# Editing a minibinder against an Alicyclobacillus CdiI protein

The target is a CdiI immunity protein domain-containing protein from Alicyclobacillus.

Target sequence: MKAEFEERLKNFLGGYWHQDVASTESGLQEVFMEHSPEEIRELIEIIQGFLDEPGDLDYKRSFIDYWADGVVFEDPIEWLRDILKKMSEYINLE

Starting binder sequence: MSEPEFEAMVKAVAKRVIRPTGISADEALDLADEAVREGLADDEESLAVLVAARYRERERRRQ

Computed backbone of the complex, before any changes:
Amino acid sequence: MKAEFEERLKNFLGGYWHQDVASTESGLQEVFMEHSPEEIRELIEIIQGFLDEPGDLDYKRSFIDYWADGVVFEDPIEWLRDILKKMSEYINLE
Amino acid sequence: MSEPEFEAMVKAVAKRVIRPTGISADEALDLADEAVREGLADDEESLAVLVAARYRERERRRQ
Repeated sequence: MKAEFEERLKNFLGGYWHQDVASTESGLQEVFMEHSPEEIRELIEIIQGFLDEPGDLDYKRSFIDYWADGVVFEDPIEWLRDILKKMSEYINLE
Repeated sequence: MSEPEFEAMVKAVAKRVIRPTGISADEALDLADEAVREGLADDEESLAVLVAARYRERERRRQ
């Protein structure tokens, strides 16, 4: 059961990569300004869990593409992996 | 408006209200759908203000 995690991910992607966002990095900077390190660790766990969920890759791609539609990417899954990497790097520098 | 334009407007309105209010994405889509169908305004910002106001009123009543 991942319904709560998917809802939080919808809010995260939709909130930070909306139609008026300037870039992937601009959205990330807002995440870092608005969230504590503990909240960012929770988001990392949610993103990792979504990516590690076995099964339907087309569903995952459509989910990411739908909610993070303010940015352009060739591969939604790889884009989200890069987001995860950048968030992880951020909290390790604290 | 066409179906694709309607869906795009609903999504855009919903996404504008998520961060300011903390509303869930699914509830935001539901309220945005209602607001766009009602036609009381025709731009994303005005519709988002309406949706946010309705969500906040609902939350006040729950208290």

All structures and binding outcomes here are computational predictions, and none comes from an assay.

## 1. Glu3Arg

Glu3Arg reverses a charge early in the binder's first helix, where Glu3 has no lasting contact with the target. For this variant, we'd expect binding on par with that of the parent sequence, meaning the best design so far.

Arg3 also stays clear of the target, which probably explains why its charge matters little. Binder Glu44 gains a hydrogen bond to target Gln19, without evident benefit. The edit is not kept.

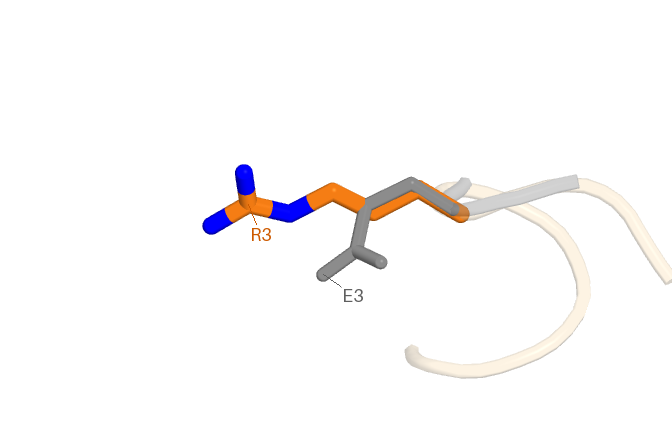
Glu3Arg, with the old side chain in gray and the new one in orange; target residues, blue in these close-ups, are too distant to be drawn here. Here and below, any dashes link polar atoms that lie close in one sampled model; the discussion ignores those that don't recur across predictions.

## 2. Lys15Asn and Arg19Met

Lys15Asn and Arg19Met remove positive charges from the first helix. Lys15 lies against target Gly14, His18 and Trp67, hydrogen-bonds to the backbone of Trp17 and Trp67, and forms a salt bridge with Asp69. Arg19 rests on target Gly15 and Tyr16, hydrogen-bonds to the Gly15 backbone, and pairs with Glu30 and Glu34. Modelled in complex with the target, this variant is seemingly a much weaker binder.

It has no reliable placement, so its contacts are unknown. Neither new side chain can form a salt bridge, and either loss could be responsible. Both edits are dropped.

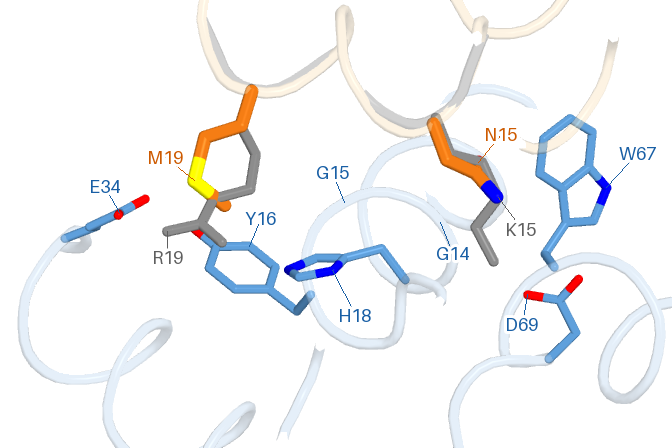
Lys15Asn and Arg19Met overlaid on the parent's pose, near target Gly14, Gly15, Tyr16, His18, Glu34, Trp67 and Asp69.

## 3. Ala12Val

Ala12Val enlarges a first-helix residue that only grazes target Gln19. Given this edit, the model would expect essentially unaltered binding.

Val12 settles against Gln19, and binder Lys11 adds packing with target Asp69. There appears to be room for valine, but little reward for filling it. Ala12 stays.

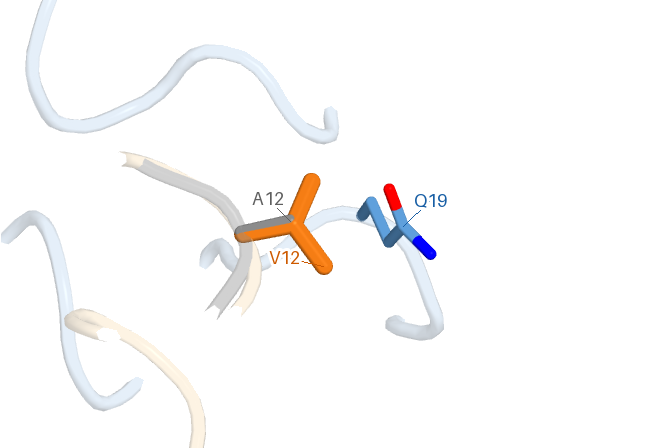
Ala12Val beside target Gln19.

## 4. Thr21Leu

Thr21Leu replaces a small polar residue at the end of the first helix with a larger hydrophobic one. Thr21 makes no steady contact with the target. What follows is a predicted enhancement of binding.

Leu21 does not engage the target either, but the interface shifts. Binder Ala12 now sits against target Gln19, and binder Ile18 moves from target Asn11 to Gly14 and Gly15. Binder Lys15 gives up its packing with target Trp67, and binder Ile23 loses its backbone hydrogen bond to Asn11. The benefit is probably indirect, perhaps from leucine steadying the helix end. This variant becomes the parent sequence.

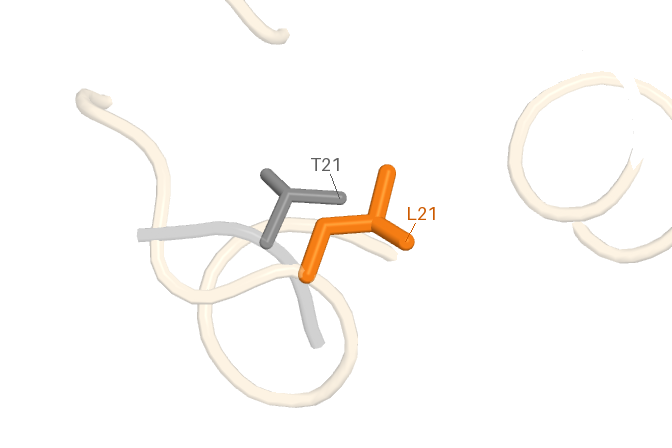
Thr21Leu, with no target residue near enough to be drawn.

## 5. Arg19Tyr

Arg19Tyr puts an aromatic ring in place of the binder arginine, which now lies along target Gly15, Tyr16 and Glu30 and forms salt bridges with Glu30 and Glu34. We'd expect this variant to bind far more weakly than the parent sequence.

The model cannot dock it with confidence. Tyrosine offers packing surface but no positive charge, suggesting that bulk alone does not satisfy this acidic patch. Arg19 stays.

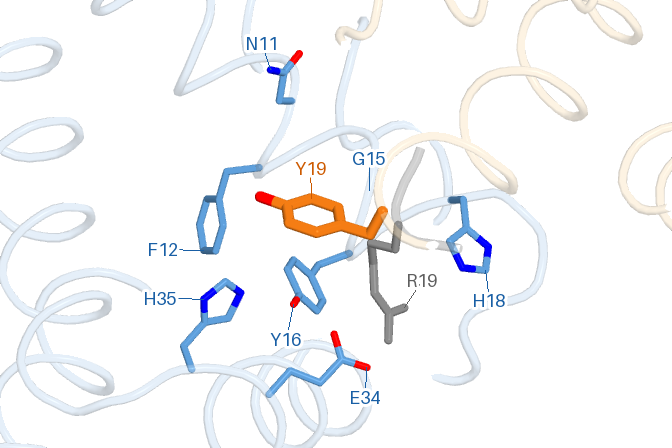
Arg19Tyr among target Asn11, Phe12, Gly15, Tyr16, His18, Glu34 and His35.

## 6. Ala12Val and Arg19Glu

Ala12Val enlarges the binder residue resting on target Gln19, while Arg19Glu reverses the charge paired with target Glu30 and Glu34. In the modelled complex, this variant appears to be a far weaker binder.

No dependable arrangement emerges. Val12 is tolerated in the starting design, so suspicion falls on Glu19, which would face like charges. Neither edit is kept.

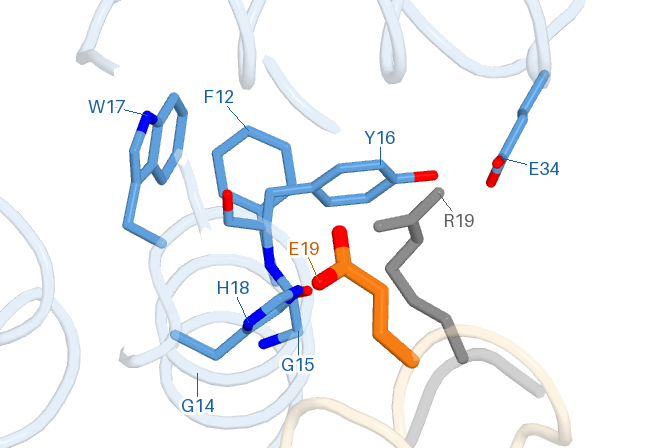
Arg19Glu overlaid on the parent's pose, near target Gly15, Tyr16, His18 and Glu34.

## 7. Lys15Ile and Asp26Arg

Lys15Ile removes the binder lysine that touches target Gly14 and His18, bonds to the Trp17 and Trp67 backbone, and pairs with Asp69. Asp26Arg changes a second-helix residue that forms a salt bridge with target Lys10 but also sits near the like-charged Glu7. Given these edits, the model would expect greatly diminished binding.

The variant's position is uncertain. Isoleucine cannot supply lysine's polar bonds, and Arg26 might repel Lys10 even if it suits Glu7. Their effects cannot be separated, and both are discarded.

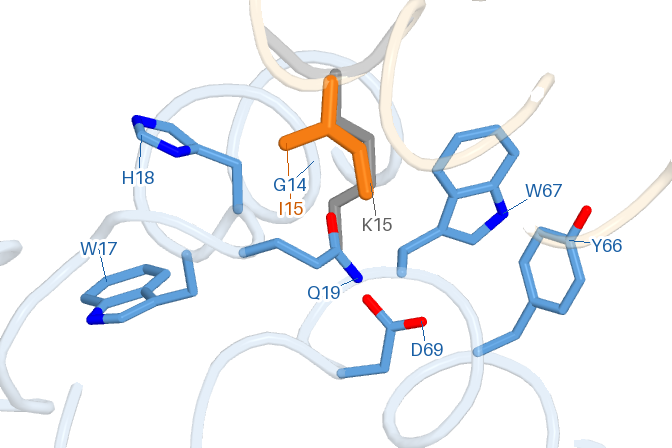
Lys15Ile overlaid on the parent's pose, near target Gly14, Trp17, His18, Trp67 and Asp69.

## 8. Lys11Arg

Lys11Arg exchanges one positive side chain for another in the first helix. Lys11 leans on target Tyr66, hydrogen-bonds to its backbone, and forms a salt bridge with Asp69. The predicted result is no net effect on binding.

Arg11 keeps the packing and the salt bridge but loses the hydrogen bond, which therefore seems dispensable when arginine is present. The parent sequence retains Lys11.

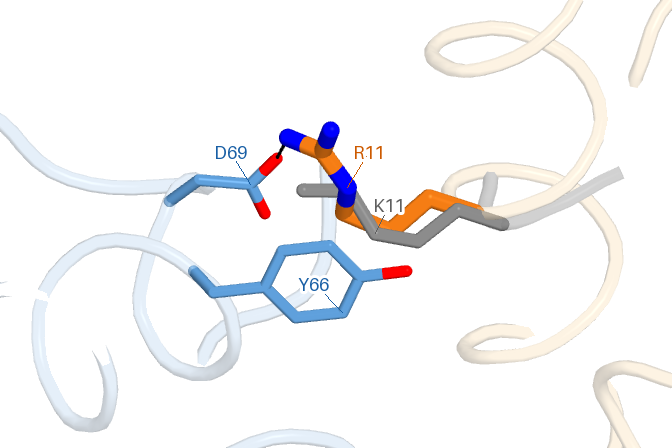
Lys11Arg beside target Tyr66 and Asp69.

## 9. Lys11Arg and Arg19Lys

Lys11Arg and Arg19Lys preserve the binder's charge at both sites. Lys11 engages target Tyr66 and Asp69, while Arg19 spans Gly15, Tyr16, Glu30 and Glu34. For this variant, we'd expect much weaker binding than for the parent sequence.

It finds no convincing fit. Since Lys11Arg alone is neutral in the same parent, the evidence points to Arg19Lys. Positive charge seems insufficient here: arginine's longer reach and broad guanidinium group may be needed to engage both glutamates. The edits are dropped.

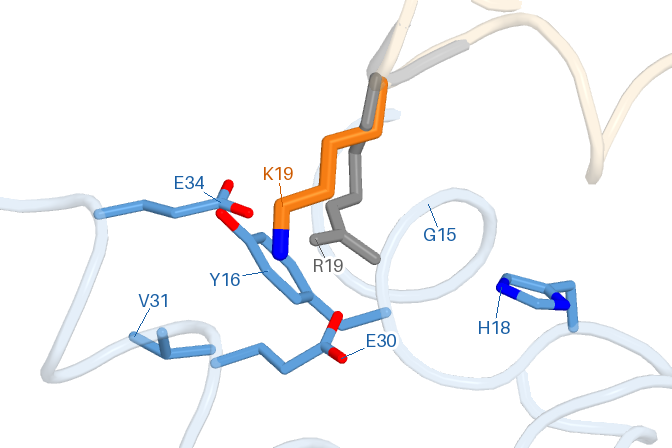
Arg19Lys overlaid on the parent's pose, near target Gly15, Tyr16, Glu30 and Glu34.

## 10. Asp26Pro

Asp26Pro, near the start of the second helix, replaces the aspartate that pairs with target Lys10 and lies close to Glu7. Modelled with the target, the variant is seemingly a much poorer binder.

Its placement is unresolved. Proline would relieve any repulsion from Glu7, but it forfeits the Lys10 salt bridge and constrains the backbone, either of which could be costly. Asp26 stays.

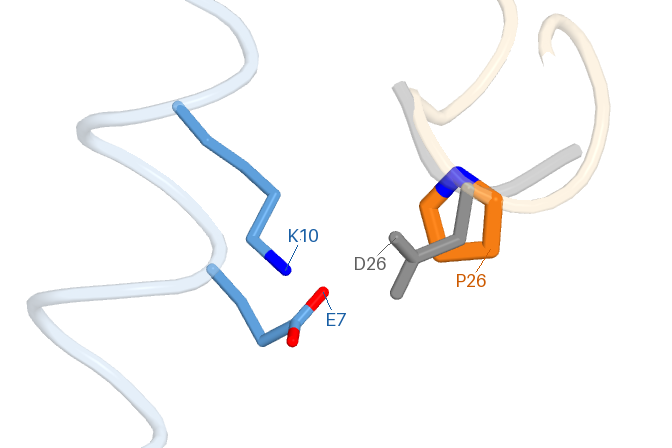
Asp26Pro overlaid on the parent's pose, near target Glu7 and Lys10.

## 11. Ile18Leu

Ile18Leu moves the branch point of a first-helix side chain that lies over target Gly14 and Gly15. Given this edit, the model would expect sharply diminished binding.

The complex is no longer predicted with confidence. Glycines leave the target's backbone exposed, and isoleucine may fit that surface in a way its isomer cannot, though the contacts alone do not explain so large an effect. Ile18 stays.

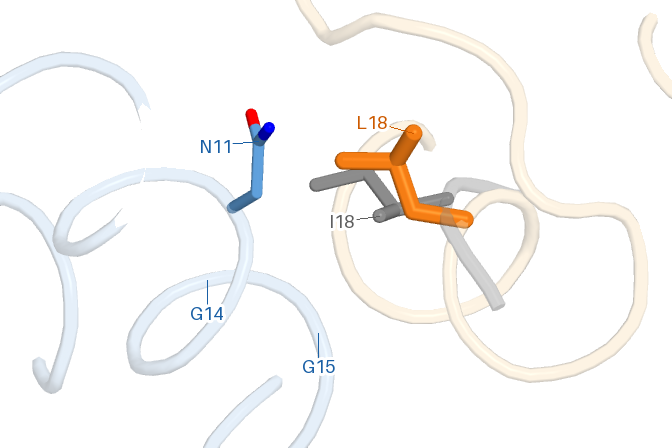
Ile18Leu overlaid on the parent's pose, near target Asn11, Gly14 and Gly15.

## 12. Ala12Val and Lys15Ser

Ala12Val adds bulk next to target Gln19. Lys15Ser shortens the binder side chain that reaches target Asp69 and the backbone of Trp17 and Trp67. What follows is a severe predicted impairment of binding.

The model settles on no trustworthy orientation. With Val12 tolerated earlier, Ser15 is the likelier cause, being uncharged and probably too short to reach lysine's partners. Neither edit carries forward.

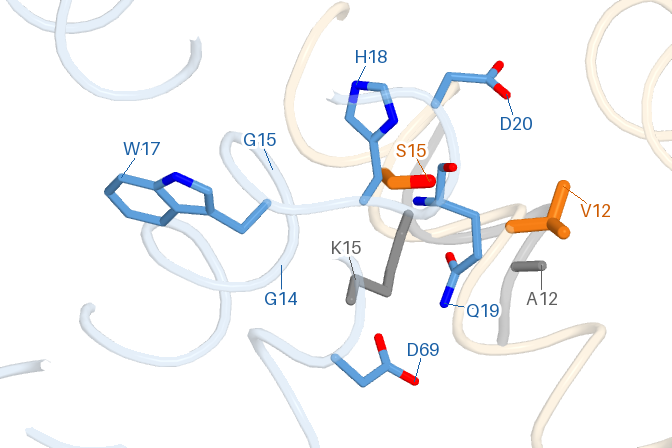
Lys15Ser and Ala12Val overlaid on the parent's pose, near target Gly14, Trp17, His18, Gln19 and Asp69.

## 13. Lys11Glu and Lys15Tyr

Lys11Glu and Lys15Tyr replace the binder lysines that share target Asp69. Lys11 also contacts target Tyr66, and Lys15 contacts Gly14, Trp17, His18 and Trp67. We'd expect binding far weaker than the parent sequence's.

No credible complex results. Asp69 would lose its positive partners and gain an acidic neighbour, while tyrosine may crowd the space lysine threads through. Either edit could account for the drop, and both are discarded.

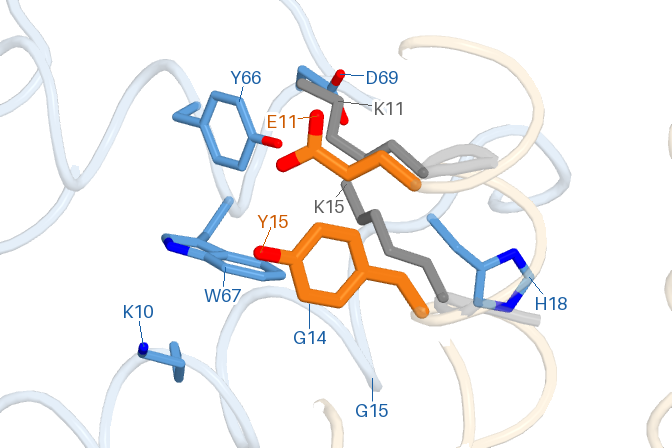
Lys15Tyr and Lys11Glu overlaid on the parent's pose, near target Gly14, His18, Tyr66, Trp67 and Asp69.

## 14. Glu44Lys and Ser46Ala

Glu44Lys and Ser46Ala alter the binder's third helix, where neither original residue has a persistent contact with the target. Modelled in complex, this variant is seemingly a stronger binder.

Lys44 forms a salt bridge with target Asp20, while Ala46 makes no steady contact. Binder Lys11 also gains packing with target Asp69, and binder Arg16 with target His18. The new charge pair is a plausible reason, but alanine may also stabilize the helix, and neither edit is tested alone. Both join Leu21 in the new parent sequence.

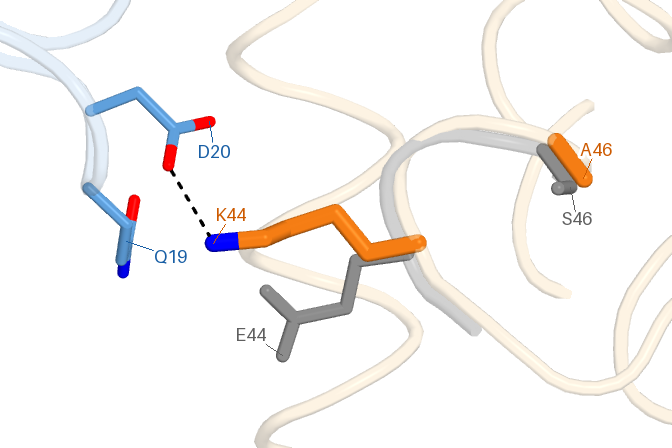
Glu44Lys and Ser46Ala, with target Gln19 and Asp20.

## 15. Ala12Phe and Lys44Glu

Ala12Phe places a large ring where the binder meets target Gln19, and Lys44Glu reverses the charge paired with target Asp20. Given these edits, the model would expect greatly reduced binding.

The variant cannot be placed reliably. Glu44 would forfeit the salt bridge, but earlier parents dock with that residue, so crowding by Phe12 may well contribute. Neither edit is kept.

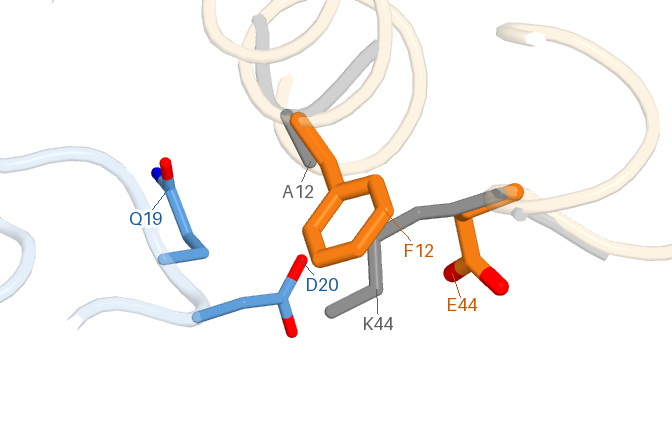
Lys44Glu and Ala12Phe overlaid on the parent's pose, near target Gln19 and Asp20.

## 16. Arg19Gln

Arg19Gln substitutes a neutral amide for the binder arginine lying across target Gly15 and Tyr16 and paired with Glu30 and Glu34. The predicted consequence is a major impairment of binding.

The docking is too uncertain to assign contacts. Glutamine can donate hydrogen bonds but lacks arginine's charge and reach, a combination that no replacement tried here supplies. Arg19 stays.

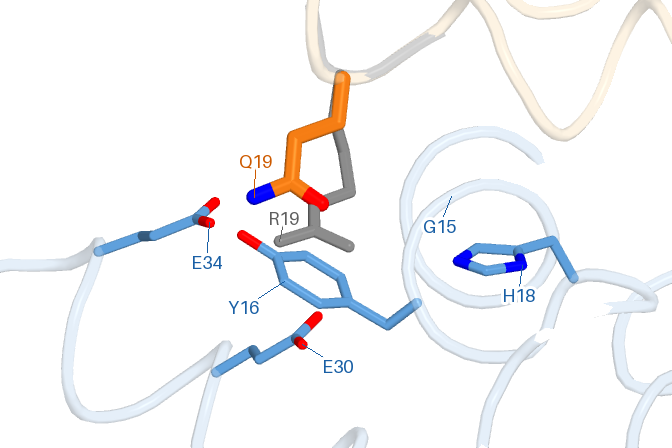
Arg19Gln overlaid on the parent's pose, near target Gly15, Tyr16, Glu30 and Glu34.

## 17. Leu29Val

Leu29Val shortens a hydrophobic residue in the second helix that rests against target Trp67. For this variant, we'd expect binding to fall far below the parent sequence's.

The model has little confidence in where it sits. Valine may fall short of the tryptophan ring, and it is also less favorable in a helix than leucine. Leu29 stays.

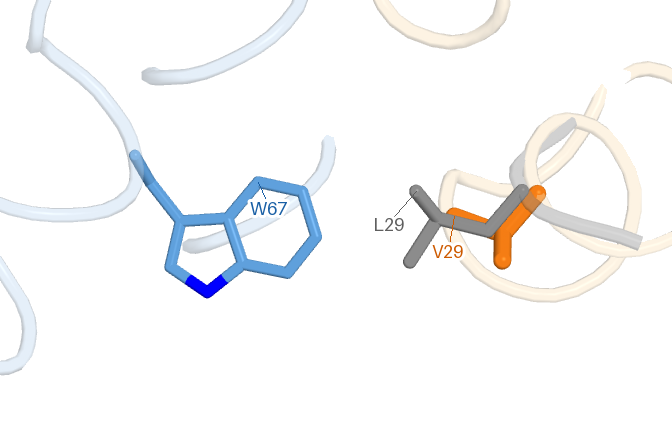
Leu29Val beside target Trp67.

## 18. Arg19Glu and Ser24Asp

Arg19Glu reverses the binder charge facing target Glu30 and Glu34. Ser24Asp adds an acid in the loop after the first helix, where serine only brushes target Glu7 and Asn11. Modelled with the target, this variant appears to bind far more weakly.

No well-defined complex emerges. Losing Arg19 is probably enough to explain this; Asp24 might also repel Glu7, but its own effect is unknown. Both edits are dropped.

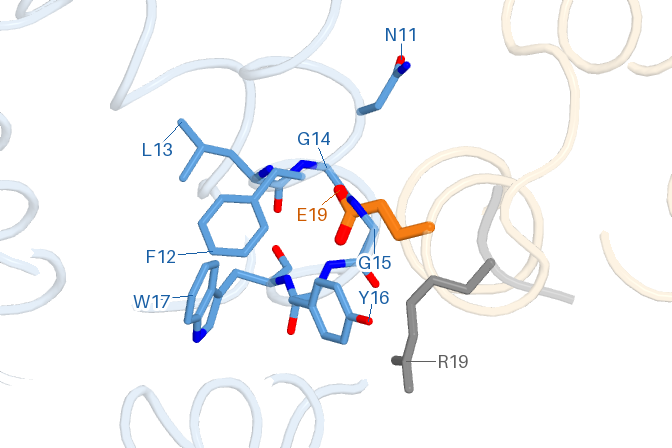
Arg19Glu overlaid on the parent's pose, near target Asn11, Gly14, Gly15 and Tyr16.

## The final design and what the target wants

The best design is variant 14, which carries Thr21Leu, Glu44Lys and Ser46Ala. Its interface is modelled with confidence, and it is predicted to bind far better than the starting design.

Final binder sequence: MSEPEFEAMVKAVAKRVIRPLGISADEALDLADEAVREGLADDKEALAVLVAARYRERERRRQ

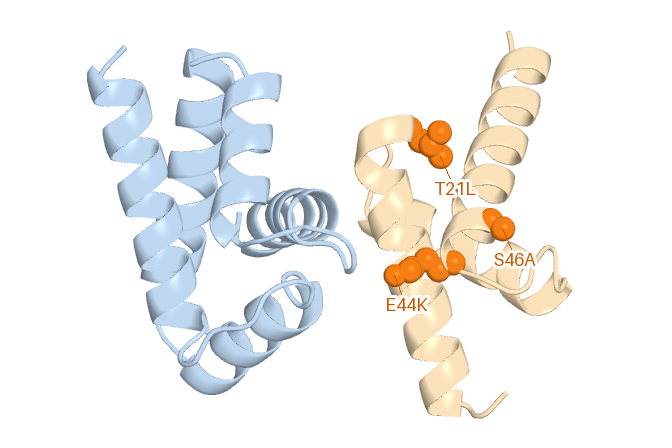
The whole final complex, with the target in pale blue, the binder in pale orange and the side chains that differ from the start as orange spheres.

The predictions favor a binder that meets the target's acidic residues with long, positive side chains. Position 19 appears to need arginine specifically, facing target Glu30 and Glu34. Lysine is favored at position 15, reaching target Asp69 and the Trp17 and Trp67 backbone, although it is only ever replaced alongside another edit. Position 11 accepts lysine or arginine beside target Tyr66 and Asp69. Binder Arg16 and Lys44 both pair with target Asp20.

Around these charges, the predictions favor keeping binder Ile18 over target Gly14 and Gly15, Leu29 against target Trp67, and Asp26 opposite target Lys10. Binder Ala25, never varied, nestles against target Lys10, Asn11 and Trp67, while position 12 tolerates alanine or valine beside target Gln19. Leu21 shows that a residue outside the interface can also improve predicted binding.

The models argue against stripping positive charge from the first helix's binding face, putting acids opposite the target's acids, placing proline at position 26 and, less certainly, adding a bulky ring at position 12. Even conservative swaps at positions 18, 19 and 29 are strongly disfavored, which suggests that side-chain shape matters there as well as chemical class.